# Questions for an SdhE surface: how a nanobody meets a tryptophan among charges

Target, the FAD assembly factor SdhE from Abyssibacter (possibly one domain of it): MSEARMPRGRLKWLCRRGMKEHDVLFERFLALEYDQLPEAGQDAFIRLAEMDDPEVNAIFLGRMPAPDEQIRAIVDRMVQLRG

Starting binder, a nanobody: QVQLQESGGGLVQAGGSLRLSCAASGGISGILLIGWFRQAPGKEREFVAASDWSIVETYYADSVRGRFTISRDNAKNTVYLEMNSLKPEDTAVYYCAARSVVLTYSGLPEMKDFWGQGTQVTVSS

Residues are numbered sequentially along each chain as shown, not by an antibody scheme.

What does this site ask of a binder? The target offers one large aromatic residue, W13, set among positive charges: R10, K12, R16 and R17. Acidic residues lie nearby, D23 and E27 on one side and D52 and D53 on another, with P54 beside the latter pair. A binder must cover the greasy patch while matching charges of both signs. The starting nanobody places L33, F37, A50 and A97 on W13, pairs its D52 with the target's R16 and its E57 with K12, and reaches the backbone of W13, L14 and R16 with R99.

Everything here, structures and outcomes alike, is computed by a model and has not been tested by experiment.

## 1. E110S

What happens when E110, in CDR3, becomes serine?

Result: the variant ranks better and becomes the current lead. E110 packs on the target's D52, but both are negatively charged. S110 hydrogen-bonds to D52 instead. The likely benefit is losing a repulsion between like charges.

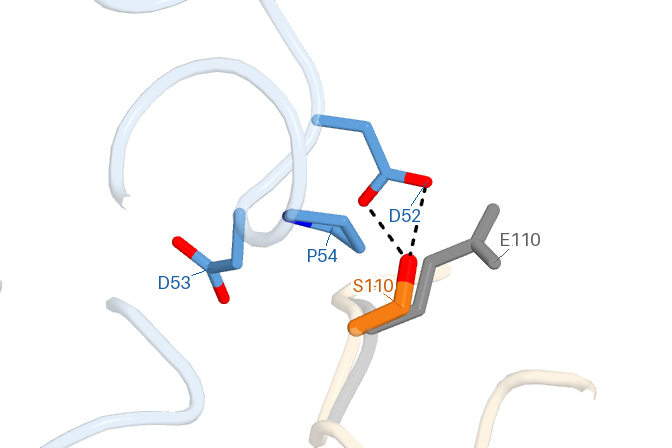
Close-up of E110S, with target residues D52, D53 and P54. Throughout, dashed lines are the polar contacts of just the one model drawn; the text goes by what most predictions agree on, which may be fewer bonds.

## 2. G35L/Y59D

Can CDR1 take leucine at G35 while CDR2 takes aspartate at Y59?

Result: this pair ranks far worse, and the current lead stays. G35 only grazes W13, while Y59 packs on G9 and K12. With both substitutions the model finds no reliable placement, so there are no new contacts to read. Losing the broad aromatic side chain of Y59 may contribute, but the two changes are not separated here.

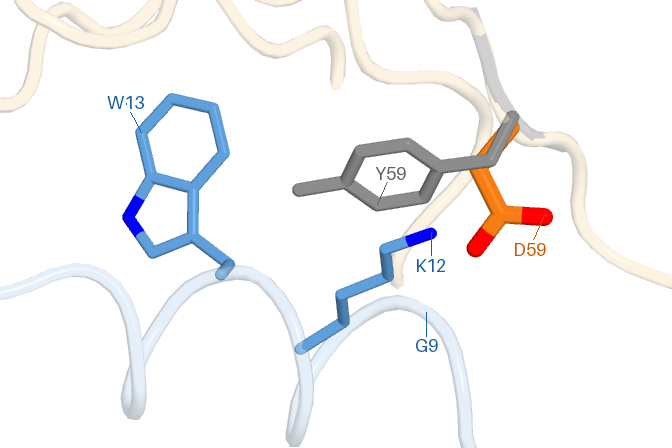
Close-up of Y59D, laid onto the earlier design's pose, with target residues G9, K12 and W13.

## 3. I28T/I34V

Do two modest CDR1 substitutions, I28T and I34V, matter?

Result: predicted affinity is about the same, so neither is carried forward. Position 28 has no lasting target contact before or after. Position 34 makes only slight contact with W13 as either isoleucine or valine. The small change in side chains at the margin of the interface plausibly explains the small effect.

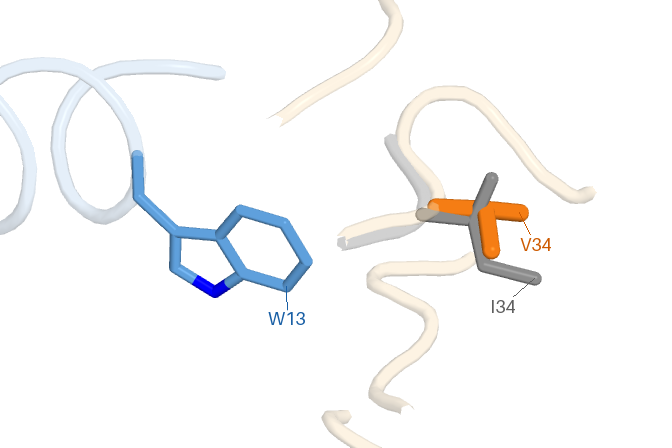
Close-up of I34V, with target residue W13.

## 4. L32F/L33I

What if the neighbouring CDR1 leucines become phenylalanine and isoleucine?

Result: the variant is less likely to bind, by the model, and is not kept. F32 still packs on R16, as L32 does. I33 keeps W13 but loses the contact L33 makes with R16. In CDR3, S110 loses its hydrogen bond to D52, while the backbone of M111 gains one to D53. The reduced contact with R16 may matter, though the pair cannot say which substitution is responsible.

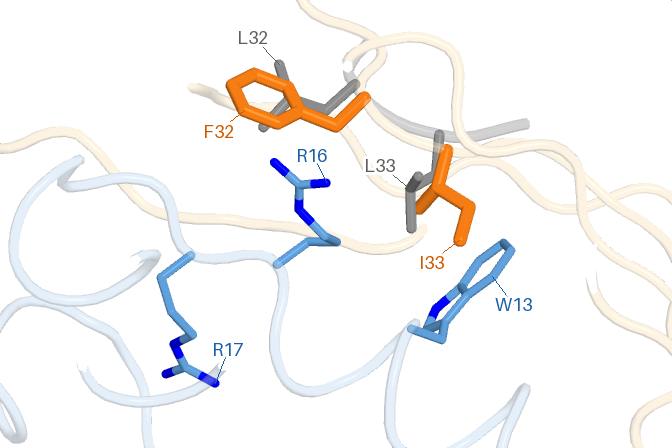
Close-up of L32F and L33I, with target residues W13, R16 and R17.

## 5. I55R/L108M

What does arginine at CDR2 position 55 do, alongside methionine at CDR3 position 108?

Result: together they are expected to enhance affinity, and both enter the current lead. I55 has no lasting target contact; R55 forms salt bridges with D23 and E27, despite sitting near the like-charged R16. L108 packs on P54, whereas M108 covers M19, P54 and N57. S110 loses its bond to D52. New opposite-charge pairs are a plausible source of the gain, but M108 may share it.

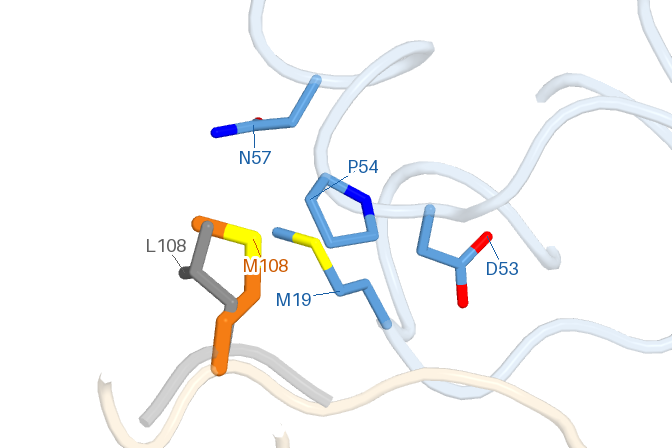
Close-up of L108M, with target residues M19, D53, P54 and N57.

## 6. R99Y/T104I

Can tyrosine stand in for R99 in CDR3, with isoleucine replacing T104?

Result: the variant ranks far worse and is dropped. R99 hydrogen-bonds to the backbone of W13, L14 and R16 and packs on W13 and L14, even with R17 close by. T104 only grazes P54. The model cannot place the changed binder reliably. Tyrosine lacks arginine's charge and reach, a likely problem, although T104I is changed too.

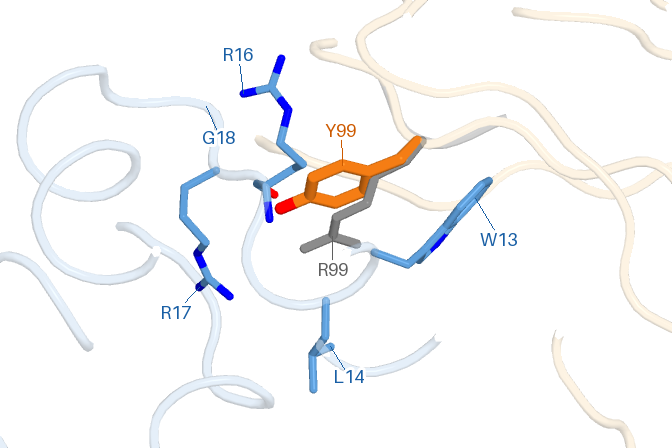
Close-up of R99Y, laid onto the earlier design's pose, with target residues W13, L14, R16, R17 and G18.

## 7. Y59R/A97T

Does a positive side chain work at Y59, in CDR2, when A97 in CDR3 becomes threonine?

Result: predicted affinity decreases, and the current lead is unchanged. R59 keeps its packing on K12 but loses G9; T97 still packs on W13. S110 and the backbone of M111 gain hydrogen bonds to D52, and F37 reaches R10, yet R55 no longer packs on R16 or E27. Placing arginine against the like-charged K12 may be unfavorable, but the pair leaves the cause open.

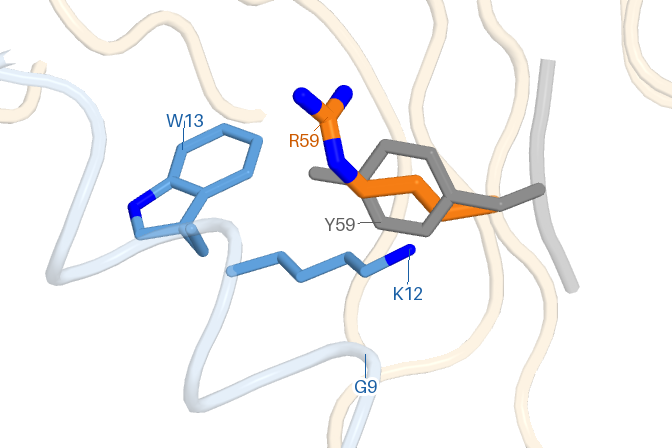
Close-up of Y59R, with target residues G9, K12 and W13.

## 8. M111A

What follows from trimming M111, in CDR3, to alanine?

Result: the variant ranks better and becomes the current lead. M111 packs on R16, R17 and G18; A111 keeps only R17, but its backbone hydrogen-bonds to D53. S110 now bonds to both the side chain and backbone of D53, and K112 forms a salt bridge with D52. R55 loses packing on E27, and P109 loses M19. The smaller side chain may let this stretch engage the acidic pair more fully.

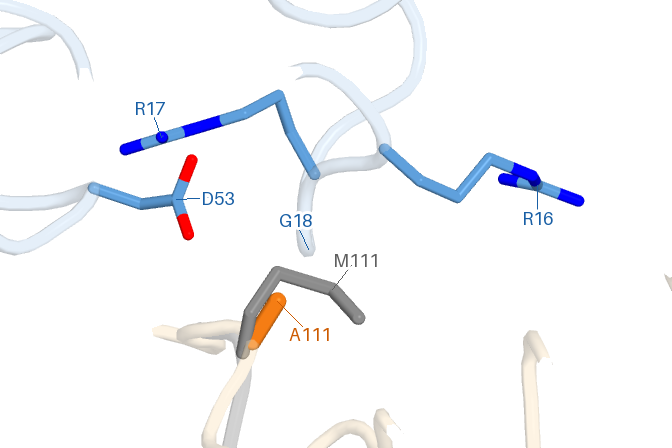
Close-up of M111A, with target residues R16, R17, G18 and D53.

## 9. S106G

Is the side chain of S106, in CDR3, needed?

Result: the model sees little difference, and S106 stays. Serine makes only slight contact with P54, and glycine makes none that lasts. So little is lost that a neutral outcome is unsurprising.

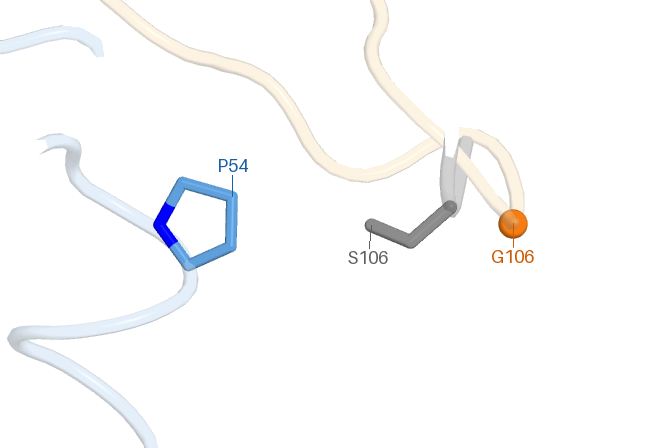
Close-up of S106G, with target residue P54.

## 10. L32K

Can L32, in CDR1, become lysine beside the target's R16?

Result: predicted affinity holds roughly steady, so the substitution is not adopted. K32 still packs on R16, though it brings a like charge close. S110 loses its bond to the backbone of D53. Retained packing may offset the added repulsion.

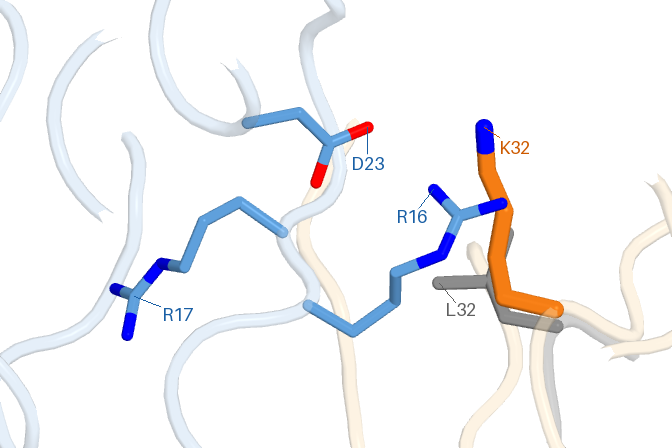
Close-up of L32K, with target residues R16, R17 and D23.

## 11. L33M/S54E

What if L33 in CDR1 becomes methionine and S54 in CDR2 becomes glutamate?

Result: the variant ranks about level with the current lead, which remains in place. M33 keeps the packing on W13 and R16. E54 replaces a hydrogen bond to R16 with a salt bridge, and R55 packs on E27. Against that, E57 loses its salt bridge with K12, Y59 its bond to the W13 backbone, and T104 its packing on P54. The new charge pair may simply be paid for by these losses.

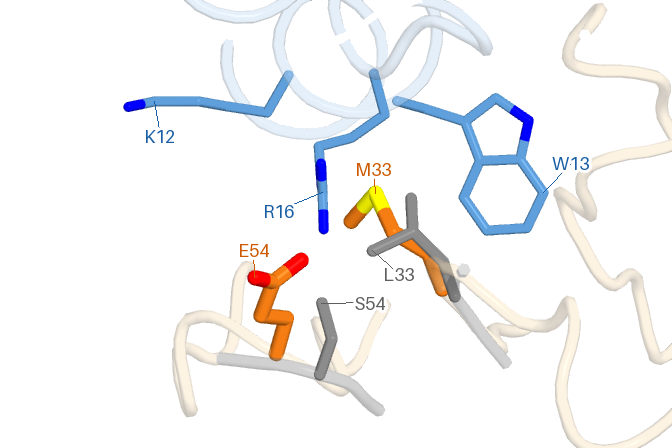
Close-up of L33M and S54E, with target residues K12, W13 and R16.

## 12. S100A

Does removing the hydroxyl of S100, in CDR3, change anything?

Result: no clear change is predicted, and the serine is retained. Neither side chain has a lasting target contact. Elsewhere, R55 gains packing on E27, while Y59 and S110 lose bonds to the backbone of W13 and D53. A position away from the target plausibly has little influence.

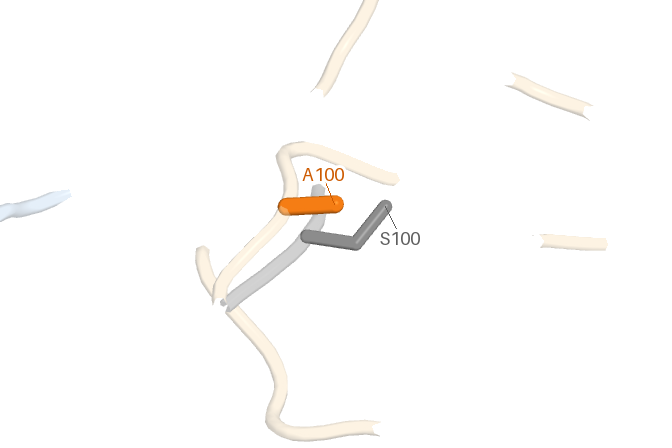
Close-up of S100A, with no target residue close enough to be drawn.

## 13. S110G

Does the lead still need the serine at CDR3 position 110?

Result: glycine performs about as well, by the model, but does not replace it. S110 packs on D53 and hydrogen-bonds to its side chain and backbone; G110 only skims R17 and D53. K112 also loses its salt bridge with D52. New packing by L32 on G18, and by Y105 and S106 on P54, may compensate.

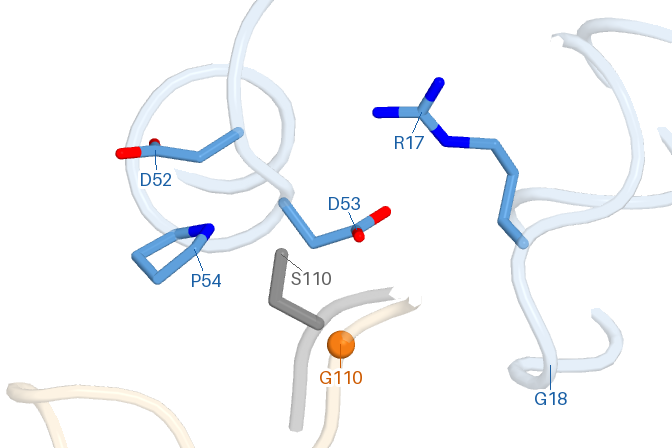
Close-up of S110G, with target residues R17, G18, D52, D53 and P54.

## 14. A97I

Would a larger greasy side chain at A97, in CDR3, improve the cover over W13?

Result: predicted affinity barely moves, and alanine stays. Both residues pack on W13, and F37 additionally reaches R10 in the variant. The extra bulk seems to add little to a contact already made.

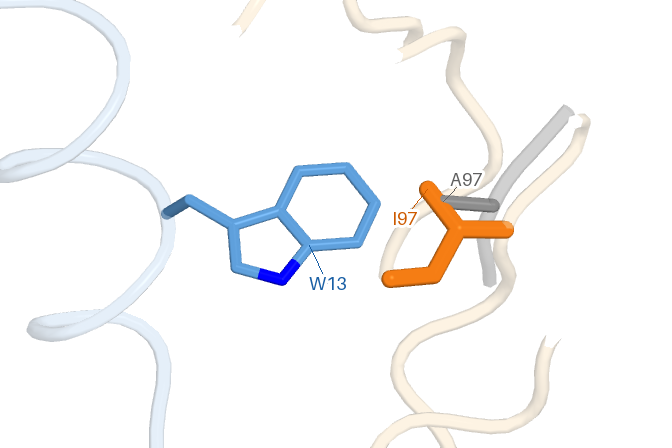
Close-up of A97I, with target residue W13.

## 15. G35E

What does glutamate do at G35, in CDR1?

Result: this single substitution ranks far worse, and glycine is kept. G35 hardly meets W13, whereas E35 packs on it. Yet A50 loses W13, E57 loses its salt bridge with K12, and Y59 loses its bond to the W13 backbone. A large, charged side chain probably disturbs the neighbouring contacts.

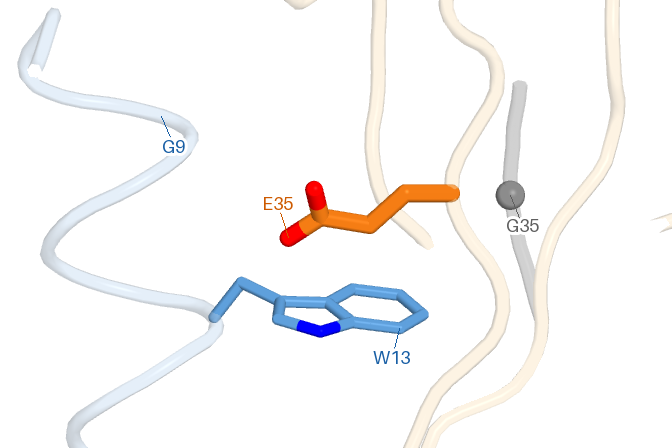
Close-up of G35E, with target residues G9 and W13.

## 16. R99F

Can phenylalanine replace R99, in CDR3, when nothing else changes?

Result: the variant is much less likely to bind, by the model, and R99 remains. The arginine's packing on W13 and L14 comes with hydrogen bonds to the backbone of W13, L14 and R16. Phenylalanine cannot make those side-chain bonds, and the model gives it no reliable placement. Losing that polar role is the likely cause.

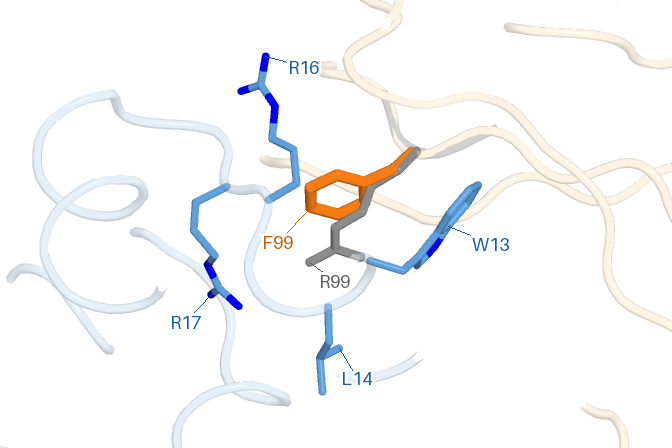
Close-up of R99F, laid onto the earlier design's pose, with target residues W13, L14, R16 and R17.

## 17. R55K

Is lysine as good as arginine at CDR2 position 55?

Result: the two rank about the same, and arginine stays. R55 has salt bridges with D23 and E27 and packs on R16. K55 keeps only the salt bridge with E27, still near the like-charged R16, and S110 loses its bond to the D53 backbone. Keeping the positive charge may be enough to hold the prediction steady.

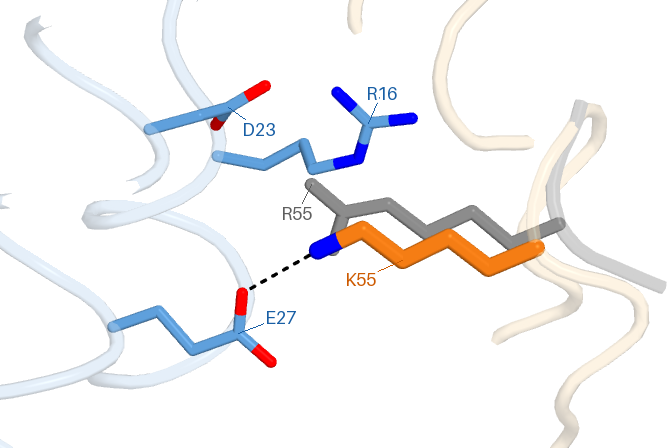
Close-up of R55K, with target residues R16, D23 and E27.

## The final design

The best design is the lead set by M111A. It carries E110S, I55R, L108M and M111A, and ranks far better than the start.

Final binder: QVQLQESGGGLVQAGGSLRLSCAASGGISGILLIGWFRQAPGKEREFVAASDWSRVETYYADSVRGRFTISRDNAKNTVYLEMNSLKPEDTAVYYCAARSVVLTYSGMPSAKDFWGQGTQVTVSS

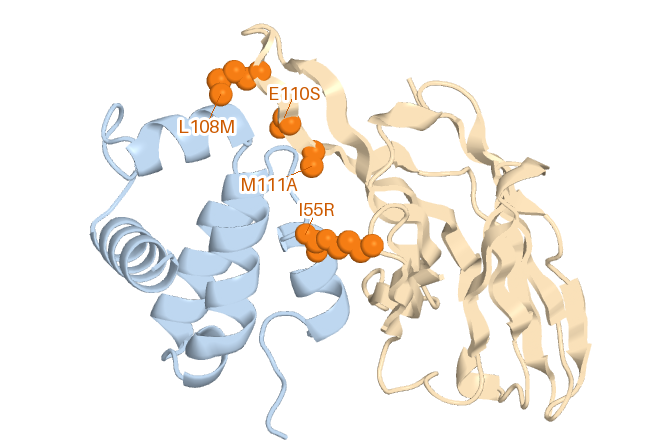
The whole final complex, target pale blue and binder pale orange, with side chains that differ from the start as orange spheres.

## What does this target want from a binder?

The predictions favor a compact centre over W13, framed by matched charges. R99 is the clearest requirement: both aromatic replacements fail badly, one of them as a lone change. Keep a long, positive side chain there that can hydrogen-bond to the target's backbone. Keep G35 small, since glutamate alone is very damaging and leucine fails in a pair. At 97, alanine suffices and isoleucine adds nothing clear.

Near D23 and E27, a positive residue at 55 looks useful. Arginine and lysine rank alike, though arginine's original gain is shared with L108M. Near D52 and D53, avoid a negative charge at 110; serine and glycine both serve, so the hydroxyl itself seems dispensable. Alanine suits 111 better than methionine.

Aromatic Y59 is the safer choice over G9 and K12, but both of its replacements were tested alongside other changes. Position 32 tolerates leucine or lysine, and 33 appears to accept methionine. The weaker result for L32F/L33I cannot be assigned to either residue. Changes at 100 and 106, where target contact is slight or absent, offer little leverage.